# Minibinder edits against a DUF6265 domain-containing protein

The binder covered a surface of β-strands and adjoining loops on a DUF6265 domain-containing protein from Gammaproteobacteria. Aromatic and aliphatic side chains lay there among charged residues and exposed backbone groups.

Target sequence: MLRICCLLLLCLSDVYAAETLTLAPGQASPKASIEQLSWLAGHWRGEALGGTVEEHWAPPSAGSMAGTFKLSTDGKVKFYEIEIIREVNDSLMLQLKHFQHDLKGWEDKDQTVDFPLVKIEEDAAYFDGFTIRKISADEIHMFVVFEREPQLKQAVFKYNRVKP

Starting binder sequence: DERRRIRRRFQKNILKVLLDAHKNTGKLTQEGDGEYLLELPDGTRVYIDSASGEEPTSDMSDDADIDVVFDNR

Here is the predicted structure of the unmutated complex.
């Protein structure tokens, strides 16, 4: 069927649109308040990286939200992240560190992995290479970009809220 | 540049974890000169560019010159 073949070619040529943004050198992060991310609070679960991924985020308090991430496979934790989003210079910064299943850290004591805010919307926060998007009250997607020519590639974590 | 270097380091550590965790269920193939693809059971694809050309392993050196890209479309 010619139409089916043409549709398949169009699908192959359709590159997934970039969900992530980059903060340009010298560009200032936009003004934002942590309360704009109150929808992120909760327990979230999904499947990614060949296993079960979970995040927990506390509600905004003291200009900050604290969270955790874990990947588990075969019923065992493979690694954790300890995460914060905090107000910095009237904007937001997402910061995290990685830990083994037994809490031994990957980063040095004073080293963090930092993602400054690039853009914020009612239903999305775009940190540099890391986007958190509200799909609904009970579904969020996180996008982490890895730039590799010729095509933009990204990891996508699709989370559903785990209800108490 | 510093942020890129830090990201490359932890991405390499994540790759080492995944190689070990999925050693029986993941599929690592060479896609080109120094280019590897790790396919996980859930459809996650990890693209690996090894500057030395050597195959990535879960016990590779922290100094290995490897770029890692995750894609789970």
């Amino acid at each position: 069927m010619l139409r089916i073949c043409c549709l398949l070619l169009l699908c192959l040529s359709d590159v997934y649109a970039a969900e992530t943004l980059t903060l340009a050198p010298g560009q200032a992060s936009p003004k934002a308040s942590i309360e704009q991310l109150s929808w992120l609070a909760g327990h979230w679960r999904g499947e990614a990286l060949g296993g079960t991924v979970e995040e927990h985020w506390a509600p905004p308090s003291a200009g900050s939200m604290a969270g955790t991430f874990k990947l588990s496979t075969d019923g065992k934790v493979k690694f954790y992240e300890i995460e914060i989003i905090r107000e910095v210079n009237d904007s937001l910064m997402l910061q995290l560190k990685h830990f083994q299943h037994d809490l031994k850290g990957w980063e040095d004591k004073d080293q963090t992995v930092d993602f400054p805010l690039v853009k914020i919307e009612e239903d999305a926060a775009y940190f540099d290479g890391f986007t958190i998007r509200k799909i609904s009250a009970d579904e969020i997607h996180m996008f982490v970009v890895f730039e590799r020519e010729p095509q933009l590639k990204q990891a996508v974590f699709k989370y559903n809220r785990v209800k108490p | 540049d510093e942020r890129r270097r830090i990201r490359r380091r932890f991405q390499k550590n994540i790759l080492k974890v995944l190689l070990d965790a999925h050693k029986n269920t993941g599929k690592l193939t060479q896609e080109g000169d120094g280019e590897y693809l790790l396919e996980l059971p859930d459809g996650t694809r990890v693209y690996i560019d090894s500057a030395s050309g050597e195959e990535p392993t879960s016990d590779m050196s922290d100094d290995a010159d490897i770029d890692v890209v995750f894609d789970n479309r």

The 73-residue minibinder met this surface with its first helix, along with several strands and loops. Each candidate was made from the running best and compared with it. All structures and effects came from computational prediction, and none was measured.

## R7L/E35D

Binder Arg7, in the first helix, hydrogen-bonded to the backbone of target Asp114 and Asp128 and lay against Phe115, while binder Glu35, in the second strand, had no consistent target contact. Changing them to leucine and aspartate was predicted to be neutral, and the start remained the running best. Leu7 only grazed target Val113 and Phe115, but binder Arg3 took over both backbone bonds, which may have compensated.

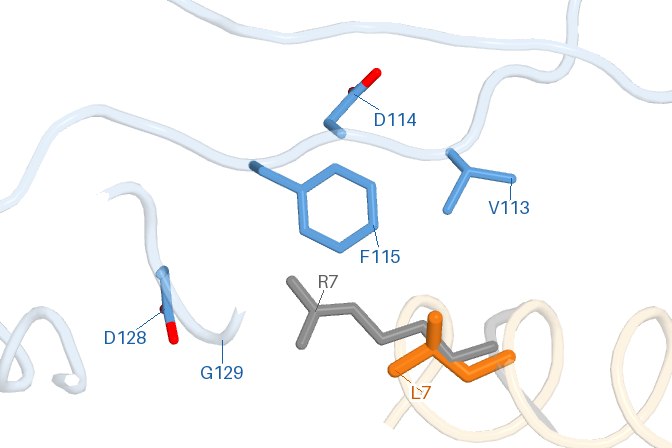
R7L is shown near target Asp114, Phe115 and Asp128, with the old side chain gray, the new one orange and target residues blue. Only one of the repeated predictions is pictured each time, with dashes for its possible hydrogen bonds; some don't hold up in repeat predictions, and the text doesn't count them.

## F10W/Q11M

These helix edits replaced Phe10, which touched target His98 and Val113, and Gln11, which touched target Phe146. The pair was predicted to be neutral and was set aside. Trp10 kept the old partners, hydrogen-bonded to His98 and reached target Phe115 and Phe146, while Met11 stayed on Phe146. Binder Ile14 and Val69 lost some packing, perhaps offsetting the gains.

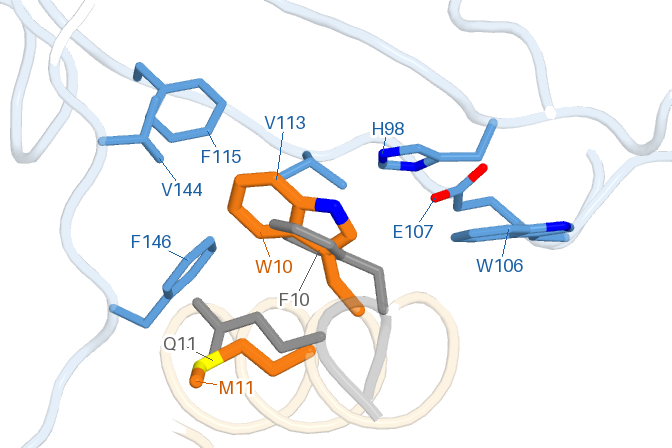
F10W/Q11M is shown with target His98, Val113, Phe115 and Phe146.

## I14N

Asparagine replaced binder Ile14, a mid-helix residue resting against target Phe79 and Trp106. The edit was predicted to be strongly deleterious, and the binder could no longer be placed with confidence. A polar amide probably suited this aromatic patch poorly, since burying it costs hydrogen bonds to water.

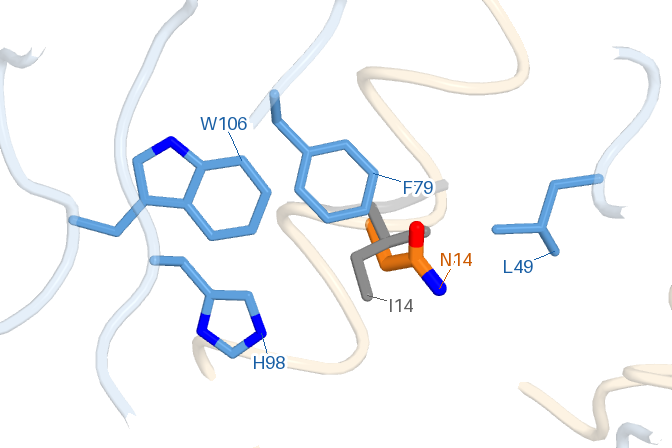
I14N is laid onto the earlier pose, beside target Phe79 and Trp106.

## F10M

Binder Phe10, whose ring lay on target His98 and Val113, became methionine. This was predicted to be strongly beneficial, and the candidate became the running best. Met10 kept both partners and added target Phe146. Nearby, binder Ile6 reached Val113 and binder Arg7 formed a salt bridge with target Asp128. The flexible side chain may have let the helix settle better, although the neutral F10W/Q11M showed similar changes, so contacts alone did not explain the size of the gain.

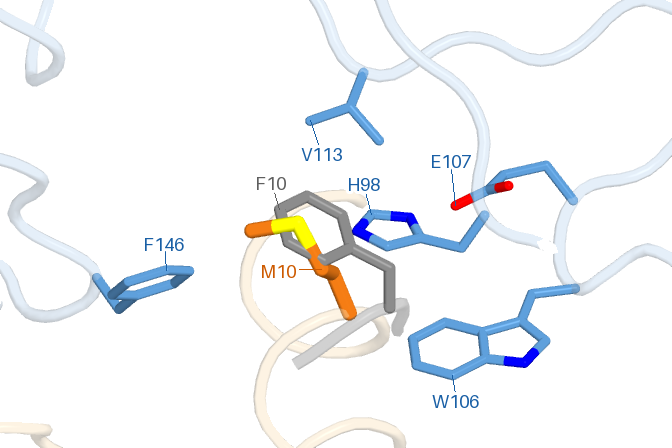
F10M is shown among target His98, Val113 and Phe146.

## N13W/R73Q

This candidate changed Asn13, on the helix against target Trp106, and the binder's terminal Arg73, which only brushed target Tyr16. Predicted to be beneficial, both edits were carried forward. Trp13 spanned target Trp106 and Glu107, and Gln73 lay against target Gln154 and Val156. Added packing at either site could have been responsible.

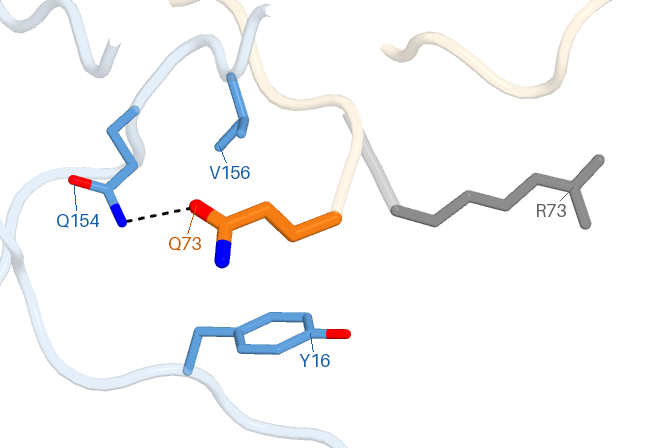
R73Q is shown with target Tyr16, Gln154 and Val156.

## F70Y

Tyrosine replaced Phe70, which contacted target Leu49 from the binder's fourth strand. The predicted effect was neutral, leaving the running best unchanged. Tyr70 held on to Leu49 and also touched target Phe146, while binder Arg7 and Met10 lost contact with that ring. Retaining an aromatic side chain probably preserved the packing that mattered.

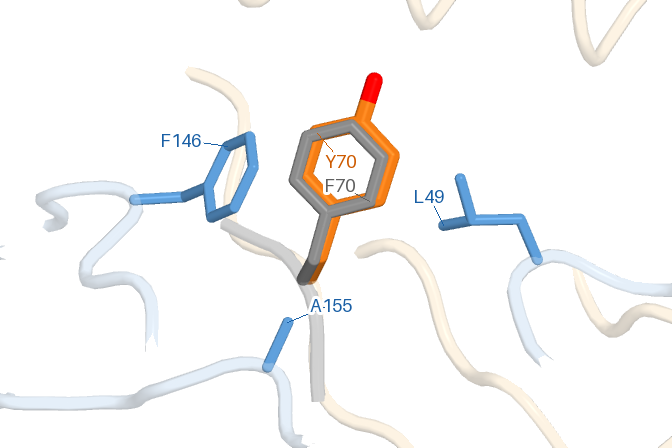
F70Y is shown beside target Leu49, Phe146 and Ala155.

## I14T/L18H

Two helix residues changed together: Ile14, which touched target Trp106, and Leu18, which touched target Leu49. The combination was predicted to be strongly deleterious and gave no reliable pose. Making the helix's nonpolar face more polar was the likely cause, though the share of each edit was unknown.

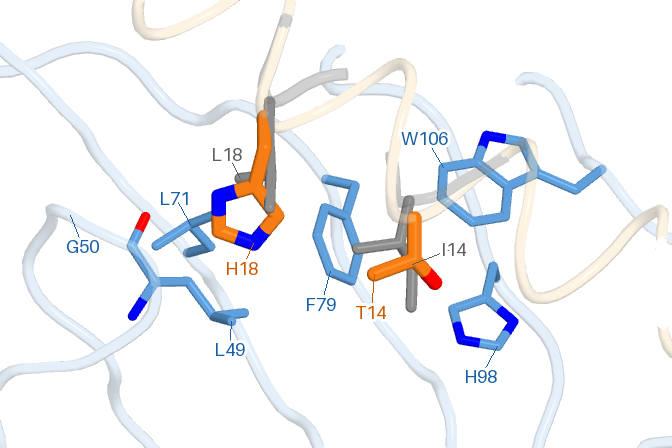
I14T/L18H is overlaid on the earlier pose, near target Leu49, Phe79 and Trp106.

## R7N/W13Y

Binder Arg7, changed here to asparagine, had bonded to the target backbone, paired with Asp128 and lain against Phe115 and Phe146. Binder Trp13, changed to tyrosine, had covered target Trp106 and Glu107. Together the edits were predicted to be strongly deleterious. Asn7 scarcely reached target Val113, Tyr13 kept only Trp106, and binder Arg3 lost its packing on target Asp114 and Pro116. Losing the arginine network without compensation plausibly contributed, but neither edit was tested alone.

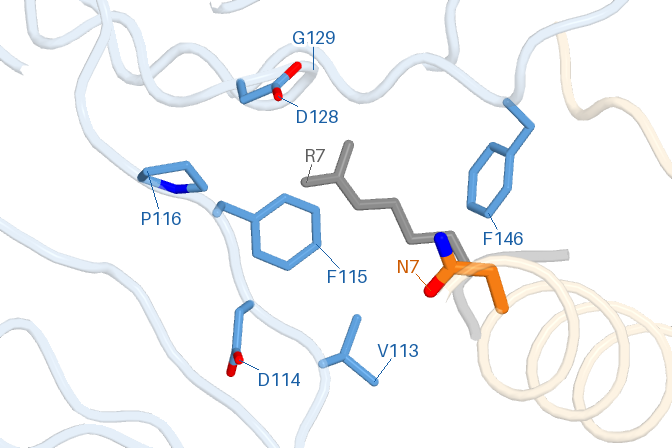
R7N is shown with target Val113, Asp114, Phe115 and Asp128.

## R3L/A21E

These edits lay at opposite ends of the helix. Arg3 had touched target Asp114 and Pro116 and formed a salt bridge with Asp128, and Ala21 had sat against target Lys78. This candidate was predicted to be strongly deleterious. Leu3 retained only Asp114. Glu21 gained a hydrogen bond to target Thr73 and a salt bridge with Lys78, but approached the negative target Asp74, and binder His22 lost its backbone bond to target Leu49. Either the lost interactions or the charge repulsion could have outweighed the gains.

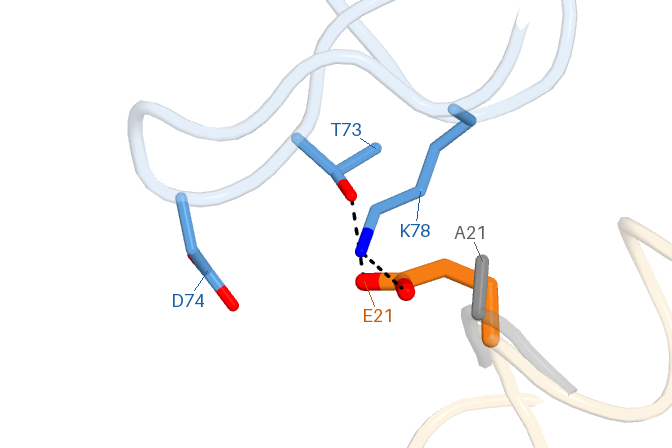
A21E is shown next to target Thr73, Asp74 and Lys78.

## R7K

Lysine replaced binder Arg7, which engaged the backbone of target Asp114 and Asp128, the Asp128 carboxylate, Phe115 and Phe146. The edit was predicted to be deleterious. Lys7 lay on target Val113 and Phe115 without those polar bonds, and binder Arg3 recovered only the one to Asp114. Positive charge alone seemed insufficient, probably because arginine's guanidinium group can bridge acceptors that a single amine cannot.

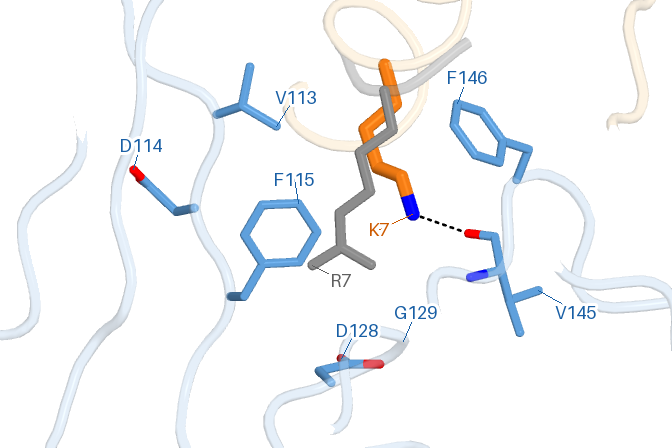
R7K is shown near target Val113, Asp114, Phe115 and Asp128.

## Q11S/I14M

Binder Gln11, against target Phe146, became serine, and binder Ile14, against target Trp106, became methionine. The predicted effect was strongly deleterious. Ser11 still touched Phe146, but Met14 contacted target Phe79 and Phe146 instead of Trp106, and neighboring helix contacts rearranged. A longer, unbranched residue at 14 may have fitted poorly, or serine may have destabilized the helix.

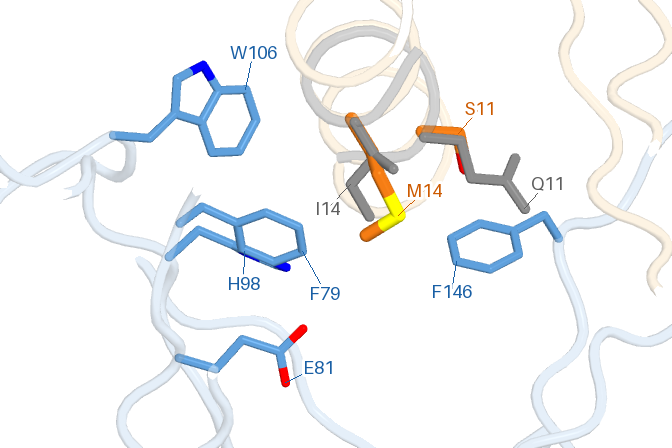
Q11S/I14M is shown among target Phe79, Trp106 and Phe146.

## F70Q

Glutamine took the place of binder Phe70, the strand residue on target Leu49. It was predicted to be strongly deleterious. Gln70 touched target Lys153 instead, leaving Leu49 without the ring's cover. Given that tyrosine was tolerated, this position appeared to need a broad nonpolar face.

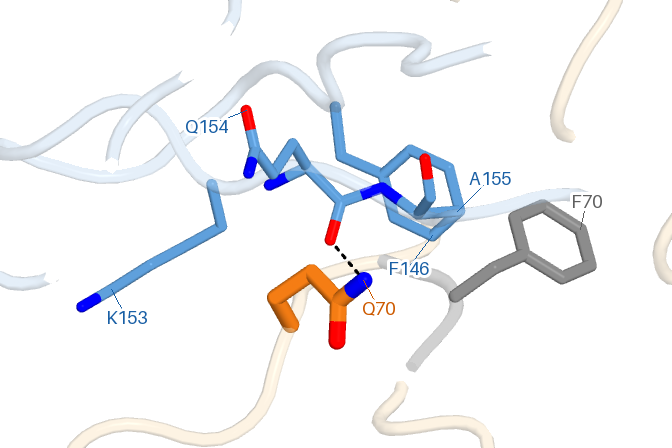
F70Q is shown near target Phe146 and Lys153, with the old binder laid onto the new pose.

## I14V

This edit shortened binder Ile14, in contact with target Trp106, by one carbon. It was predicted to be neutral, and isoleucine stayed. Val14 kept the same contact, suggesting that a slightly smaller side chain served as long as it remained nonpolar and β-branched.

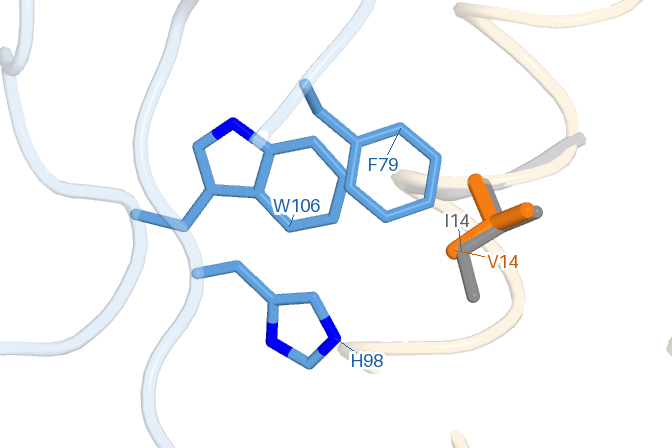
I14V is shown with target Phe79, His98 and Trp106.

## Q11A

Binder Gln11, lying against target Phe146, was trimmed to alanine. The edit was predicted to be beneficial and joined the running best. Ala11 still touched Phe146, while binder Arg7 no longer did, so the contacts offered no clear explanation. Alanine favors helices and presents a small nonpolar surface to the ring, and either property may have helped.

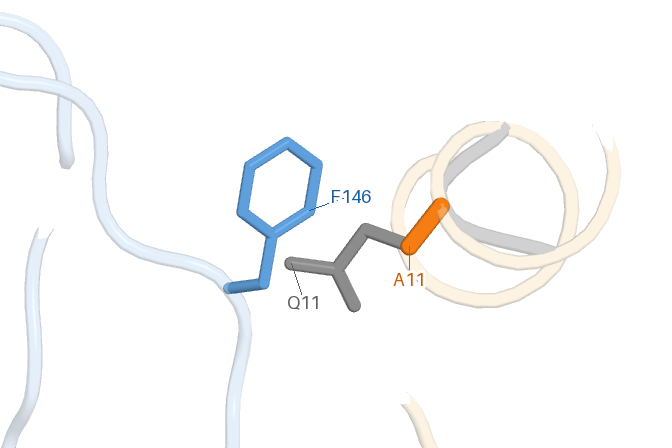
Q11A is shown against target Phe146.

## R4Y

Near the start of the helix, tyrosine replaced Arg4, which formed a salt bridge with target Glu147. The exchange was predicted to be neutral and was not retained. Tyr4 lay against target Glu147 and Arg148, so packing may have made up for the lost charge pair.

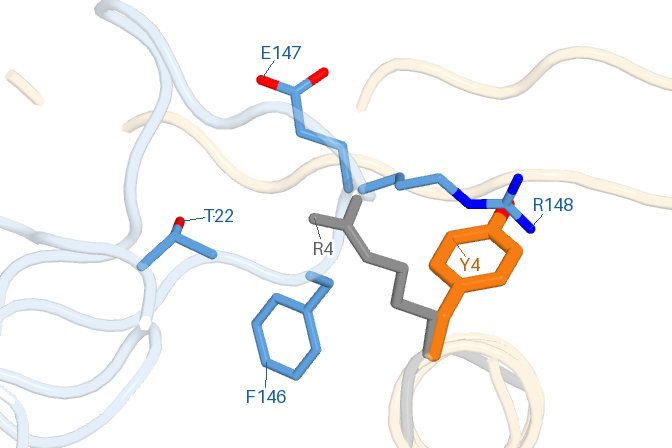
R4Y is shown beside target Glu147 and Arg148.

## V69I

Val69, in the binder's fourth strand and touching target Glu147 and Lys153, was enlarged to isoleucine. With a neutral prediction, the running best stood. Ile69 had the same partners, and its extra carbon apparently found nothing new to cover.

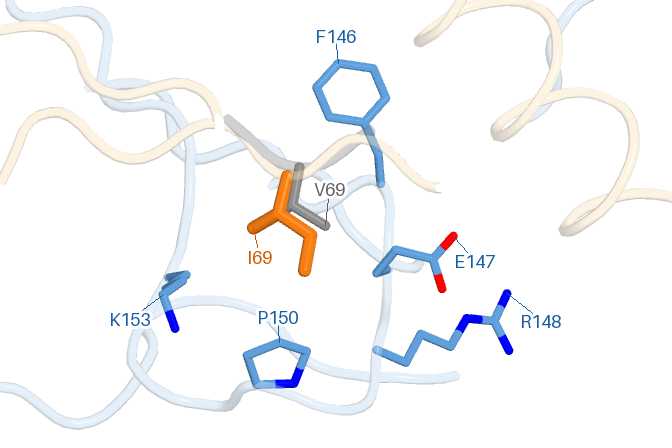
V69I is shown near target Glu147 and Lys153.

## I6L

Helix residue Ile6, which rested on target Val113, became leucine. This was predicted to be neutral and was not carried forward. Leu6 additionally reached target Trp106 and Gln111. Binder Arg9 and Met10 also gained contact with Trp106 as binder Ile14 and Val17 lost it, suggesting that packing had merely been redistributed.

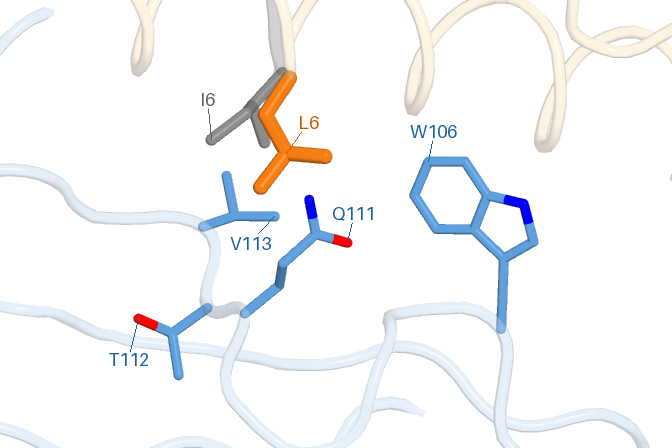
I6L is shown with target Trp106, Gln111 and Val113.

## W13Q

Glutamine replaced binder Trp13, which covered target Trp106 and Glu107. The candidate was predicted to be neutral, so tryptophan remained. Gln13 kept Trp106, and binder Ile6 gained target Gln111. The large ring thus seemed dispensable, which hinted, without proving it, that R73Q mattered in the earlier N13W/R73Q gain.

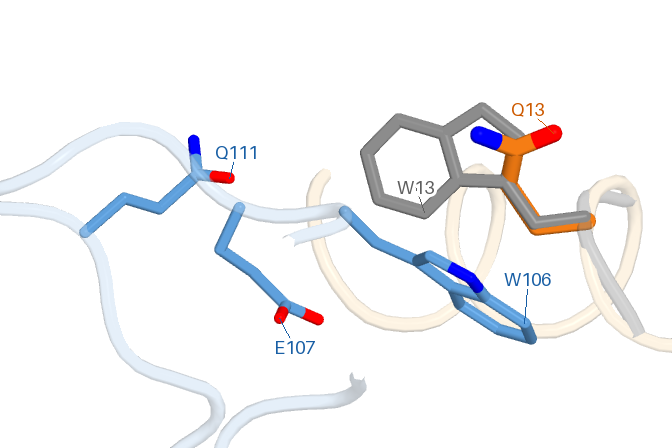
W13Q is shown beside target Trp106, Glu107 and Gln111.

## F10M/Q11A/N13W/R73Q

The best design overall carried these four edits. Together they were predicted to be strongly beneficial relative to the start, and the interface was modelled with confidence.

Final binder sequence: DERRRIRRRMAKWILKVLLDAHKNTGKLTQEGDGEYLLELPDGTRVYIDSASGEEPTSDMSDDADIDVVFDNQ

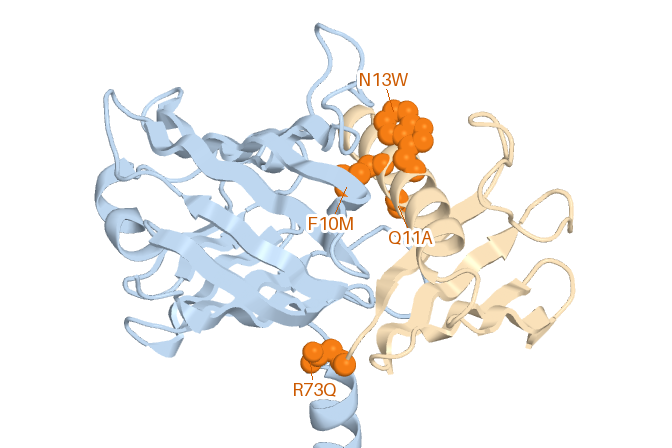
The final complex is shown with the target pale blue, the binder pale orange and side chains that differ from the start as orange spheres.

## What the target wanted from a binder

The predictions favored a nonpolar helix face against target Phe79, His98, Trp106, Val113 and Phe146. On the binder, this meant flexible methionine at 10, small alanine at 11, and isoleucine or valine at 14. Target Leu49 was best covered by phenylalanine or tyrosine at binder position 70, alongside Leu18, which was only varied as part of a pair.

Around target Asp114 and Asp128, the predictions favored an arginine able to bond to both backbones. Binder Arg7 normally did this, supported by Arg3, which stood in for it in one candidate. Binder positions 4, 6, 13 and 69 tolerated the single edits tried, and glutamine at 73 may have helped by reaching target Val156.

The predictions argued against asparagine at binder position 14, glutamine at 70 and lysine at 7, as well as the pairs I14T/L18H, Q11S/I14M, R7N/W13Y and R3L/A21E. Extra contacts alone were a poor guide, and the favored designs preserved both the nonpolar packing and the arginine hydrogen bonds.